The HPr family phosphocarrier protein from Priestia poses a problem of mixed chemistry. Its site combines a helical patch rich in leucine and valine with charged side chains and neighbouring loops, so a binder must cover the nonpolar surface without leaving polar groups short of partners.

Target sequence: MSNIVSFNLAGSRLTLKEMTYLYKLTKTHGCKIFFYKDLEICNVAELTKLVPFTLTAKKTQETYVVVEGEDISAVTDKVSKLLEKQEQLASI

Starting nanobody (VHH): EVQLVESGGGLVQPGGSLRLSCAASGFTFSEDVMSWVRQAPGKGLEWVAVIPPDPDVKDYVDSVKGRFTISRDNAKKSLYLQMNSLRAEDTAVYYCARVNGYYDGGGPENSMVRGQGTLVTVSS

This is the structural model for those sequences.
Amino acid sequence: MSNIVSFNLAGSRLTLKEMTYLYKLTKTHGCKIFFYKDLEICNVAELTKLVPFTLTAKKTQETYVVVEGEDISAVTDKVSKLLEKQEQLASI
Amino acid sequence: EVQLVESGGGLVQPGGSLRLSCAASGFTFSEDVMSWVRQAPGKGLEWVAVIPPDPDVKDYVDSVKGRFTISRDNAKKSLYLQMNSLRAEDTAVYYCARVNGYYDGGGPENSMVRGQGTLVTVSS
């Protein structure tokens, strides 16, 4: 059974260092991480898509990071510290 | 001023190989995310490969995985793309791109600087 946690970026964007860190988390912790731009979605594990997707974000768009997986509390703690954001439950 | 100069393109048969090079100047090359993007005739830009400063992090578009290898030489301020097992669908103008990792209010175009490109034609 998978758990889902979201982080609202409140119009903030990911830096390239943050994108790289999130990418590494997906490789080391067996979870999926997604970046949402309004209703559009990009898998963080696909940097060639993530970079242009993030760089084309507009200030008027809502942005989120979503973590999905089993036993993800360690990952979500790391993501929370990286982004300095509080997690939200059951967000889409 | 930031300059990116691509080279190494040409005409090659399917199954052949080419090595693209990019000489960079005017910025701190070793601290930036670099990429190769391509534009096939009549199509939009496609991000082919990305290499951040972290040497263990590289990614490729699915259609080139296993055939292309991105690399960088920070001492020479150079970016490379080794292209093996080339296919007709790889025909495109290839651009070396410096990726600016922040949204600055000047629009997405300010998020990438690229050179003039080098043409790769794969034809039997």
């Amino acid at each position: 059974m998978s758990n889902i946690v979201s982080f609202n970026l409140a119009g903030s964007r990911l830096t390239l260092k943050e994108m790289t860190y999130l990418y590494k988390l997906t490789k080391t912790h067996g979870c999926k991480i997604f970046f949402y731009k309004d209703l559009e979605i990009c898998n963080v594990a696909e940097l060639t898509k993530l970079v242009p997707f993030t760089l084309t974000a507009k200030k008027t768009q809502e942005t989120y990071v979503v973590v999905e997986g089993e036993d993800i509390s360690a990952v979500t703690d790391k993501v929370s510290k990286l982004l300095e954001k509080q997690e939200q439950l059951a967000s889409i | 001023e930031v300059q990116l100069v691509e080279s190494g393109g040409g005409l090659v048969q399917p199954g052949g190989s080419l090595r693209l090079s990019c000489a960079a100047s005017g910025f701190t090359f070793s601290e930036d995310v670099m990429s190769w993007v391509r534009q096939a005739p009549g199509k939009g830009l496609e991000w082919v490969a990305v290499i951040p400063p972290d040497p263990d992090v590289k990614d490729y578009v699915d259609s080139v995985k296993g055939r292309f290898t991105i690399s960088r030489d920070n001492a020479k301020k150079s970016l490379y793309l080794q292209m093996n097992s080339l296919r007709a669908e790889d025909t495109a103008v290839y651009y070396c791109a410096r990726v600016n990792g922040y949204y600055d209010g000047g629009g997405p175009e300010n998020s990438m600087v690229r050179g003039q490109g080098t043409l790769v034609t794969v034809s039997s």

Both chains are numbered sequentially, with no antibody scheme. Nothing here has been measured: structures and effects on binding are all predictions of a model.

At the start, the binder's framework residue W47 lies against target T48, V51 and P52. CDR1 touches target L16, CDR2 reaches the surfaces around K24 and L47, and CDR3 those around R13 and L55. Each step alters the best design so far, the current lead, and is compared with it.

## Step 1: Y103E

Binder Y103, in CDR3, rests against target R13 and K58. Replacing it with glutamate is predicted to weaken binding, and the starting design stays. The variant cannot be placed reliably on the target. Although an acid looks suited to two basic neighbours, it apparently cannot replace the ring's packing.

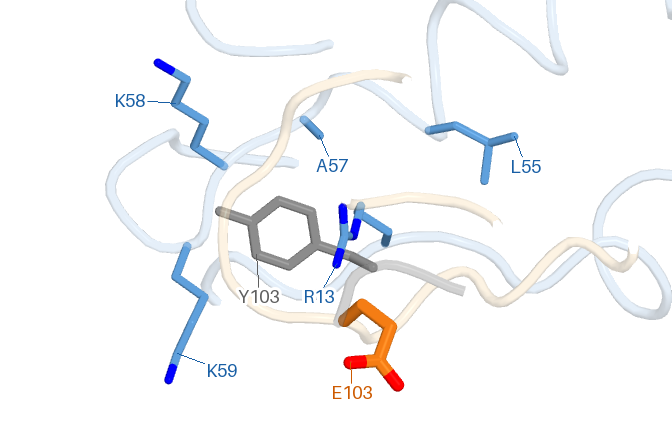
Y103E, with the old side chain gray, the new one orange, and target residues including R13 and K58 blue. In every panel, a dashed line is a polar contact in that particular model; the text goes by what most predictions agree on, which may be fewer bonds.

## Step 2: V50Y

Tyrosine replaces V50, a CDR2 residue that touches target T48. The variant scores below the current lead and is set aside. No dependable binding geometry emerges, perhaps because the space that fits a valine is too small for a ring.

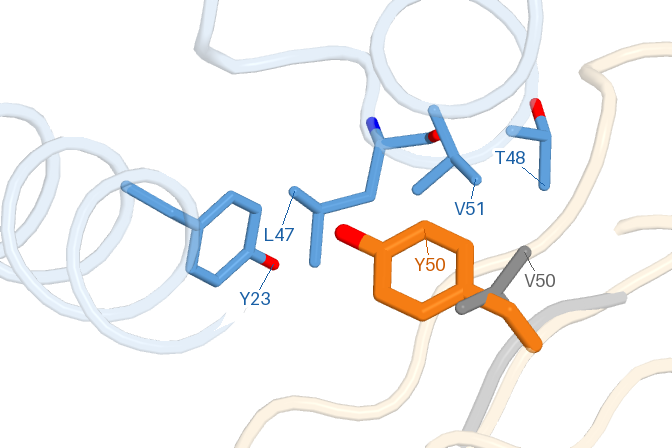
V50Y laid onto the earlier pose, near target L47, T48 and V51.

## Step 3: G101E

G101 in CDR3 only grazes target L14, L16 and L55. Glutamate here is predicted to strengthen binding greatly, and it is carried forward.

The new side chain lies against target T15 and L16 and hydrogen-bonds to the L16 backbone. A loop gives way to a helix at this point. The first turn of a helix typically has unpaired NH groups, which would explain why a carboxylate suits it.

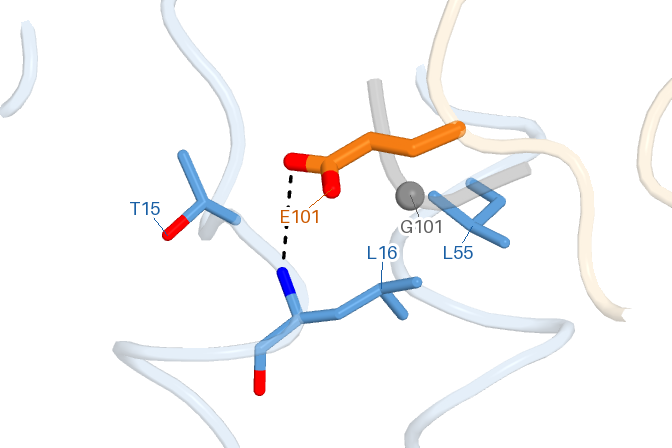
G101E beside target T15, L16 and L55.

## Step 4: D59T/E101Q

D59 in CDR2 touches target Y23 and L47 and hydrogen-bonds to the L47 backbone, much as binder E101 does at target L16. Exchanging these acids for threonine and glutamine is predicted to impair binding severely, so both stay. The modelled complex becomes uncertain. Neutral groups may be poorer partners for the backbone, but neither substitution can be blamed individually.

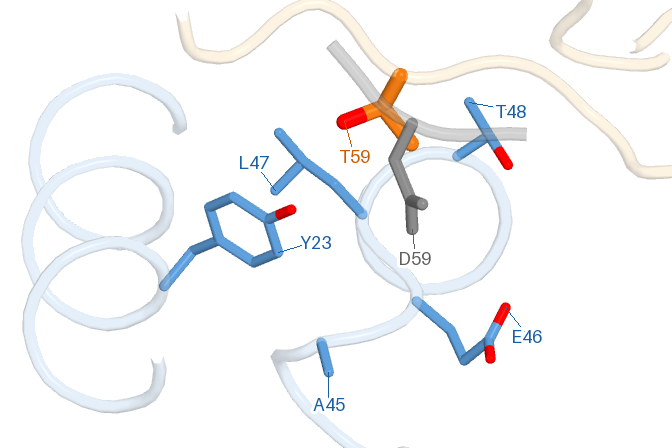
D59T with target Y23, E46 and L47.

## Step 5: N110Y

N110 in CDR3 has no consistent contact with the target. Changing it to tyrosine is predicted to improve binding, and this variant becomes the current lead.

Y110 meets target R13, L16, M19 and T54 and hydrogen-bonds to the L14 backbone. Neighbouring contacts adjust, with target L55 gaining binder W47 and losing binder S111. Tyrosine probably helps by spanning a gap, bringing both a nonpolar face and a polar tip.

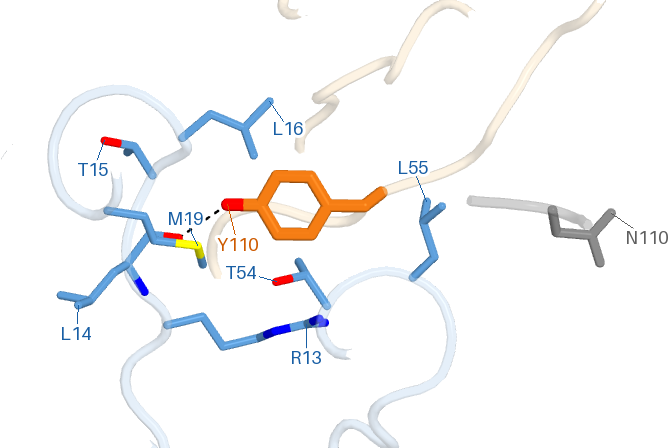
N110Y, with the old binder laid onto the new pose, among target R13, L14, L16, M19 and T54.

## Step 6: S111A

Binder S111 now merely brushes target L55. Alanine is predicted to be tolerated, leaving binding about the same, and serine is retained. A111 makes no lasting contact, and packing is gained and lost elsewhere. The hydroxyl seems to contribute little.

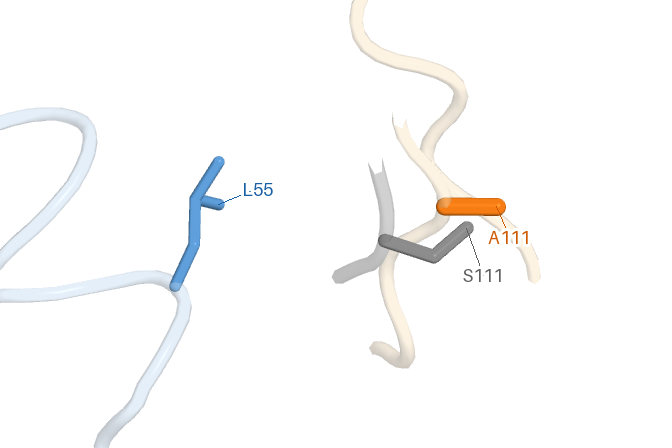
S111A near target L55.

## Step 7: E109R

E109 in CDR3 forms salt bridges with target R13 and K59. Reversing its charge with arginine is predicted to be damaging, and the glutamate stays. R109 scarcely reaches target K59, both bridges disappear, and binder Y110 loses target R13. Repulsion from the basic patch is the likely cause.

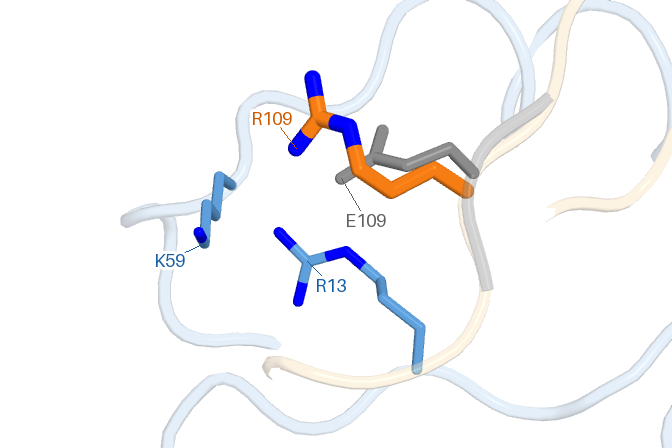
E109R with target R13 and K59.

## Step 8: P52F/V99T

Binder P52, in CDR2, contacts target T20 and L47, while V99, in CDR3, contacts target L16. With phenylalanine and threonine in their places, the design scores above the current lead, and both are kept.

F52 lies against target L47 and V51, and T99 against target V51 and L55, while binder V57 loses target K24. The ring plausibly covers the nonpolar patch better than proline, although the two contributions cannot be separated.

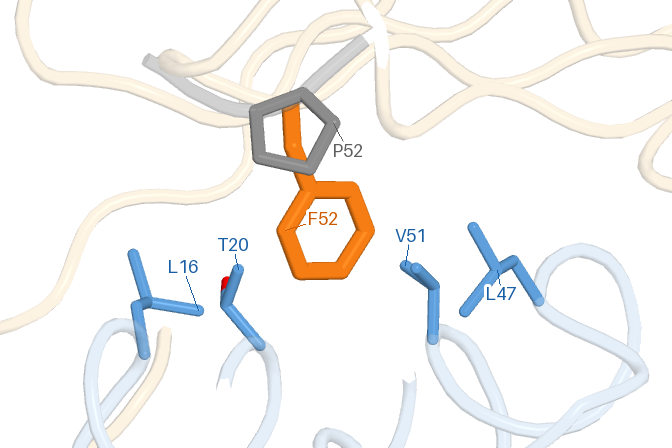
P52F among target L16, T20, L47 and V51.

## Step 9: D59Y

Binder D59 still touches target L47 and hydrogen-bonds to its backbone. Tyrosine at this position is predicted to weaken binding sharply and is not kept. The variant has no convincing placement. A short carboxylate probably fits against the backbone where a bulky ring cannot.

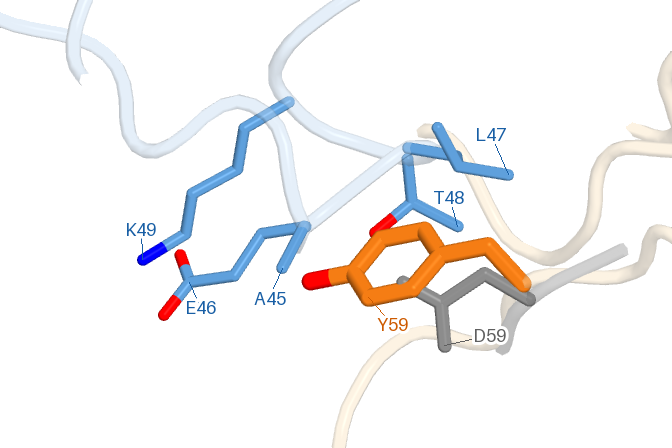
D59Y laid onto the earlier pose, beside target E46, L47 and T48.

## Step 10: M112D

Aspartate replaces M112, a CDR3 residue that leans on target L55. The result scores far below the current lead and is dropped.

D112 finds no stable partner and the binder shifts. Its W47 loses target V51 and L55, and its V50 also loses V51. A charge is presumably costly beside this nonpolar surface, and methionine may support the packing around it.

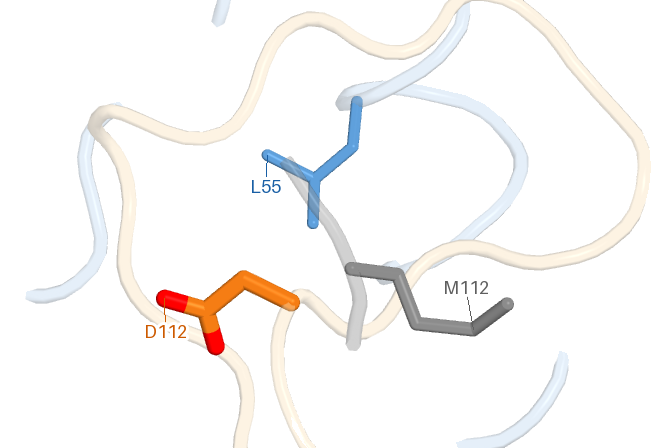
M112D next to target L55.

## Step 11: D59I/P108W

Isoleucine replaces binder D59, the backbone partner of target L47, and tryptophan replaces P108, which sits in CDR3 against target R13 and T15. The pair is predicted to be highly damaging and is discarded. No reliable complex is modelled. An isoleucine side chain cannot hydrogen-bond, which fits the earlier losses at binder position 59, but the tryptophan may share responsibility.

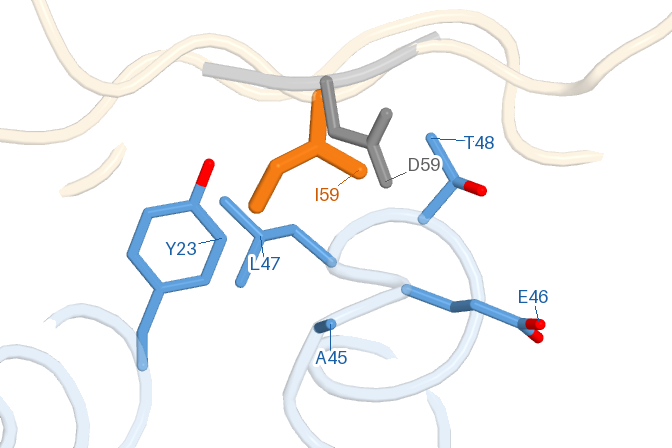
D59I laid onto the earlier pose, near target Y23, E46 and L47.

## Step 12: V33F/P108D

V33 in CDR1 touches target L16, and binder P108 touches target R13 and T15. Substituting phenylalanine and aspartate is predicted to impair binding greatly, so neither is adopted.

F33 reaches target L16, M19 and V51, while D108 makes a backbone hydrogen bond to target R13 and a salt bridge with K59. However, binder E109 loses its own bridge to that lysine, and binder V50 loses target V51. The contacts alone do not explain so large a loss. Crowding by the ring or a loop loosened without proline might.

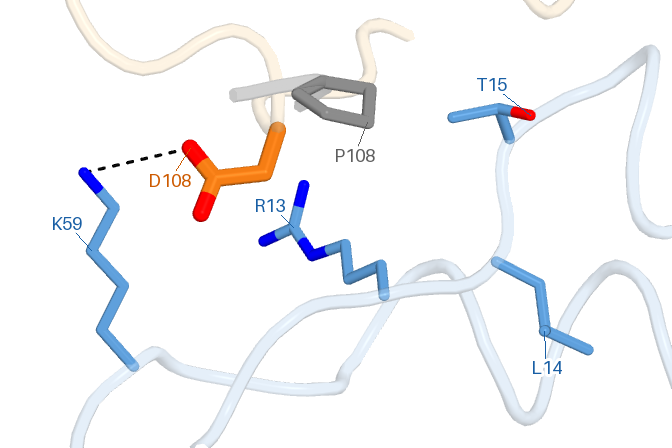
P108D with target R13, T15 and K59.

## Step 13: F52R

Binder F52 covers target L47 and V51. Arginine in its place scores far below the current lead, which keeps phenylalanine. The binding geometry is no longer well defined, probably because these aliphatic residues offer nothing to compensate for burying a charge.

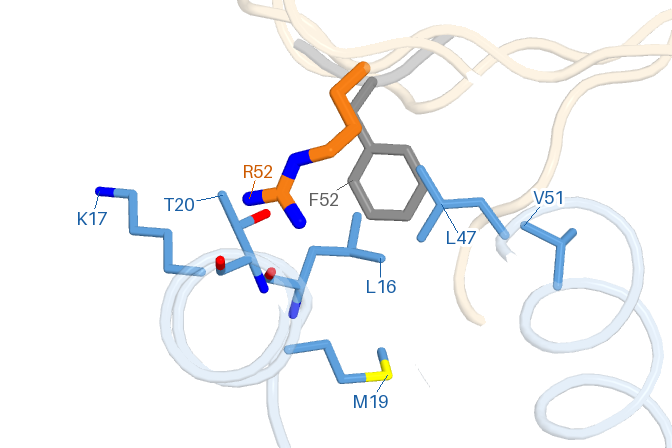
F52R laid onto the earlier pose, among target L16, M19, L47 and V51.

## Step 14: D104L/E109D

D104 and E109 in CDR3 both form salt bridges with target K59. Turning the first into leucine and shortening the second to aspartate is predicted to weaken binding markedly, and the current lead stands.

L104 finds target L9, F53 and T63, but D109 holds no regular contact. The binder moves, separating its P108 from target R13 and T15. The new nonpolar contacts apparently fail to repay the lost ion pairs, though each substitution's share is unknown.

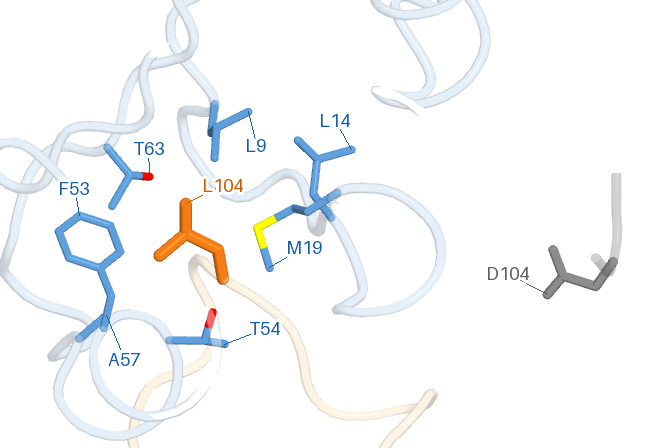
D104L, with the old binder laid onto the new pose, near target L9, F53 and T63.

## Step 15: V33I

Isoleucine adds one carbon to binder V33, which rests on target L16. The substitution is predicted to be advantageous and joins the current lead.

I33 spans target L16 and V51, and binder F52 and P53 now also meet L16. Binder V57 regains target K24, while E101 packs less closely at target L16 and the CDR3 acids lose contacts with target K59. A modest enlargement seems to tighten the nonpolar centre enough to outweigh those losses.

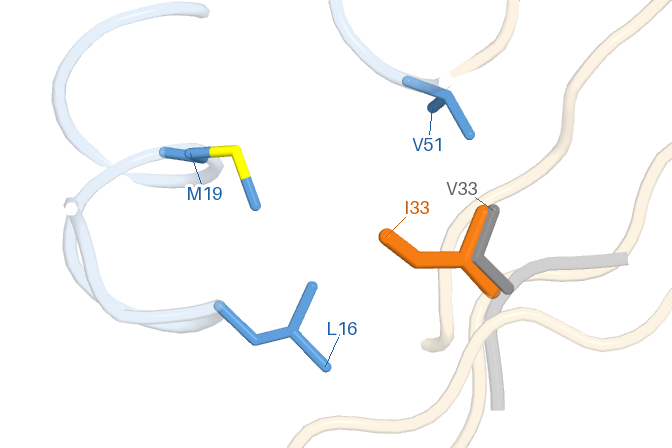
V33I with target L16, M19 and V51.

## Step 16: V57I/E101G

V57 in CDR2 lies against target Y23 and K24, and binder E101 touches target T15 while hydrogen-bonding to the L16 backbone. Changing them to isoleucine and glycine is predicted to impair binding heavily, and neither change is kept.

I57 has the same partners as valine, and G101 bonds to target L16 through its own backbone. Yet the binder shifts: its K58 loses a backbone hydrogen bond to target Y23, and its P108 leaves target R13 and T15. Step 3 makes the missing glutamate the likelier cause, without clearing the isoleucine.

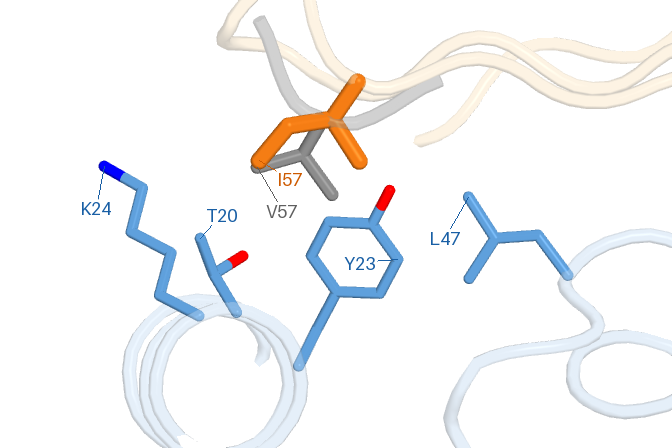
V57I beside target T20, Y23, K24 and L47.

## What the target asks of a binder

The best design overall carries V33I/P52F/V99T/G101E/N110Y. It is predicted to bind far better than the start, and its interface is modelled with confidence.

Final sequence: EVQLVESGGGLVQPGGSLRLSCAASGFTFSEDIMSWVRQAPGKGLEWVAVIFPDPDVKDYVDSVKGRFTISRDNAKKSLYLQMNSLRAEDTAVYYCARTNEYYDGGGPEYSMVRGQGTLVTVSS

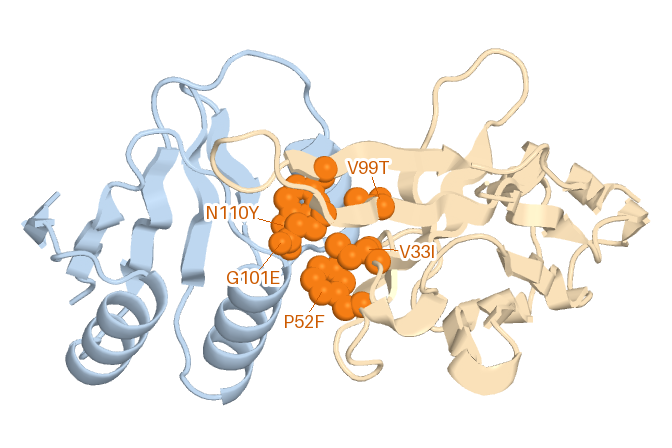
The final complex, with the target pale blue, the binder pale orange, and side chains that differ from the start as orange spheres.

The predictions favor a nonpolar centre over target L16, L47, V51 and L55. The binder supplies it with a medium branched side chain at 33, aromatic rings at 47 and 52, a compact valine at 50 and methionine at 112. Threonine is accommodated alongside them at 99.

Around that centre they favor hydrogen bonds to the target's backbone: aspartate at binder position 59 for target L47, glutamate at 101 for target L16, and tyrosine at 110 for target L14 and L16. An acid at binder position 109 suits the basic edge around target R13.

The changes they disfavor in the binder are a charge at 52 or 112, a large ring at 50, a positive charge at 109, glutamate in place of Y103, and loss of the carboxylates at 59 and 101. Added contacts are a poor guide when they come at the cost of those that hold the binder in position.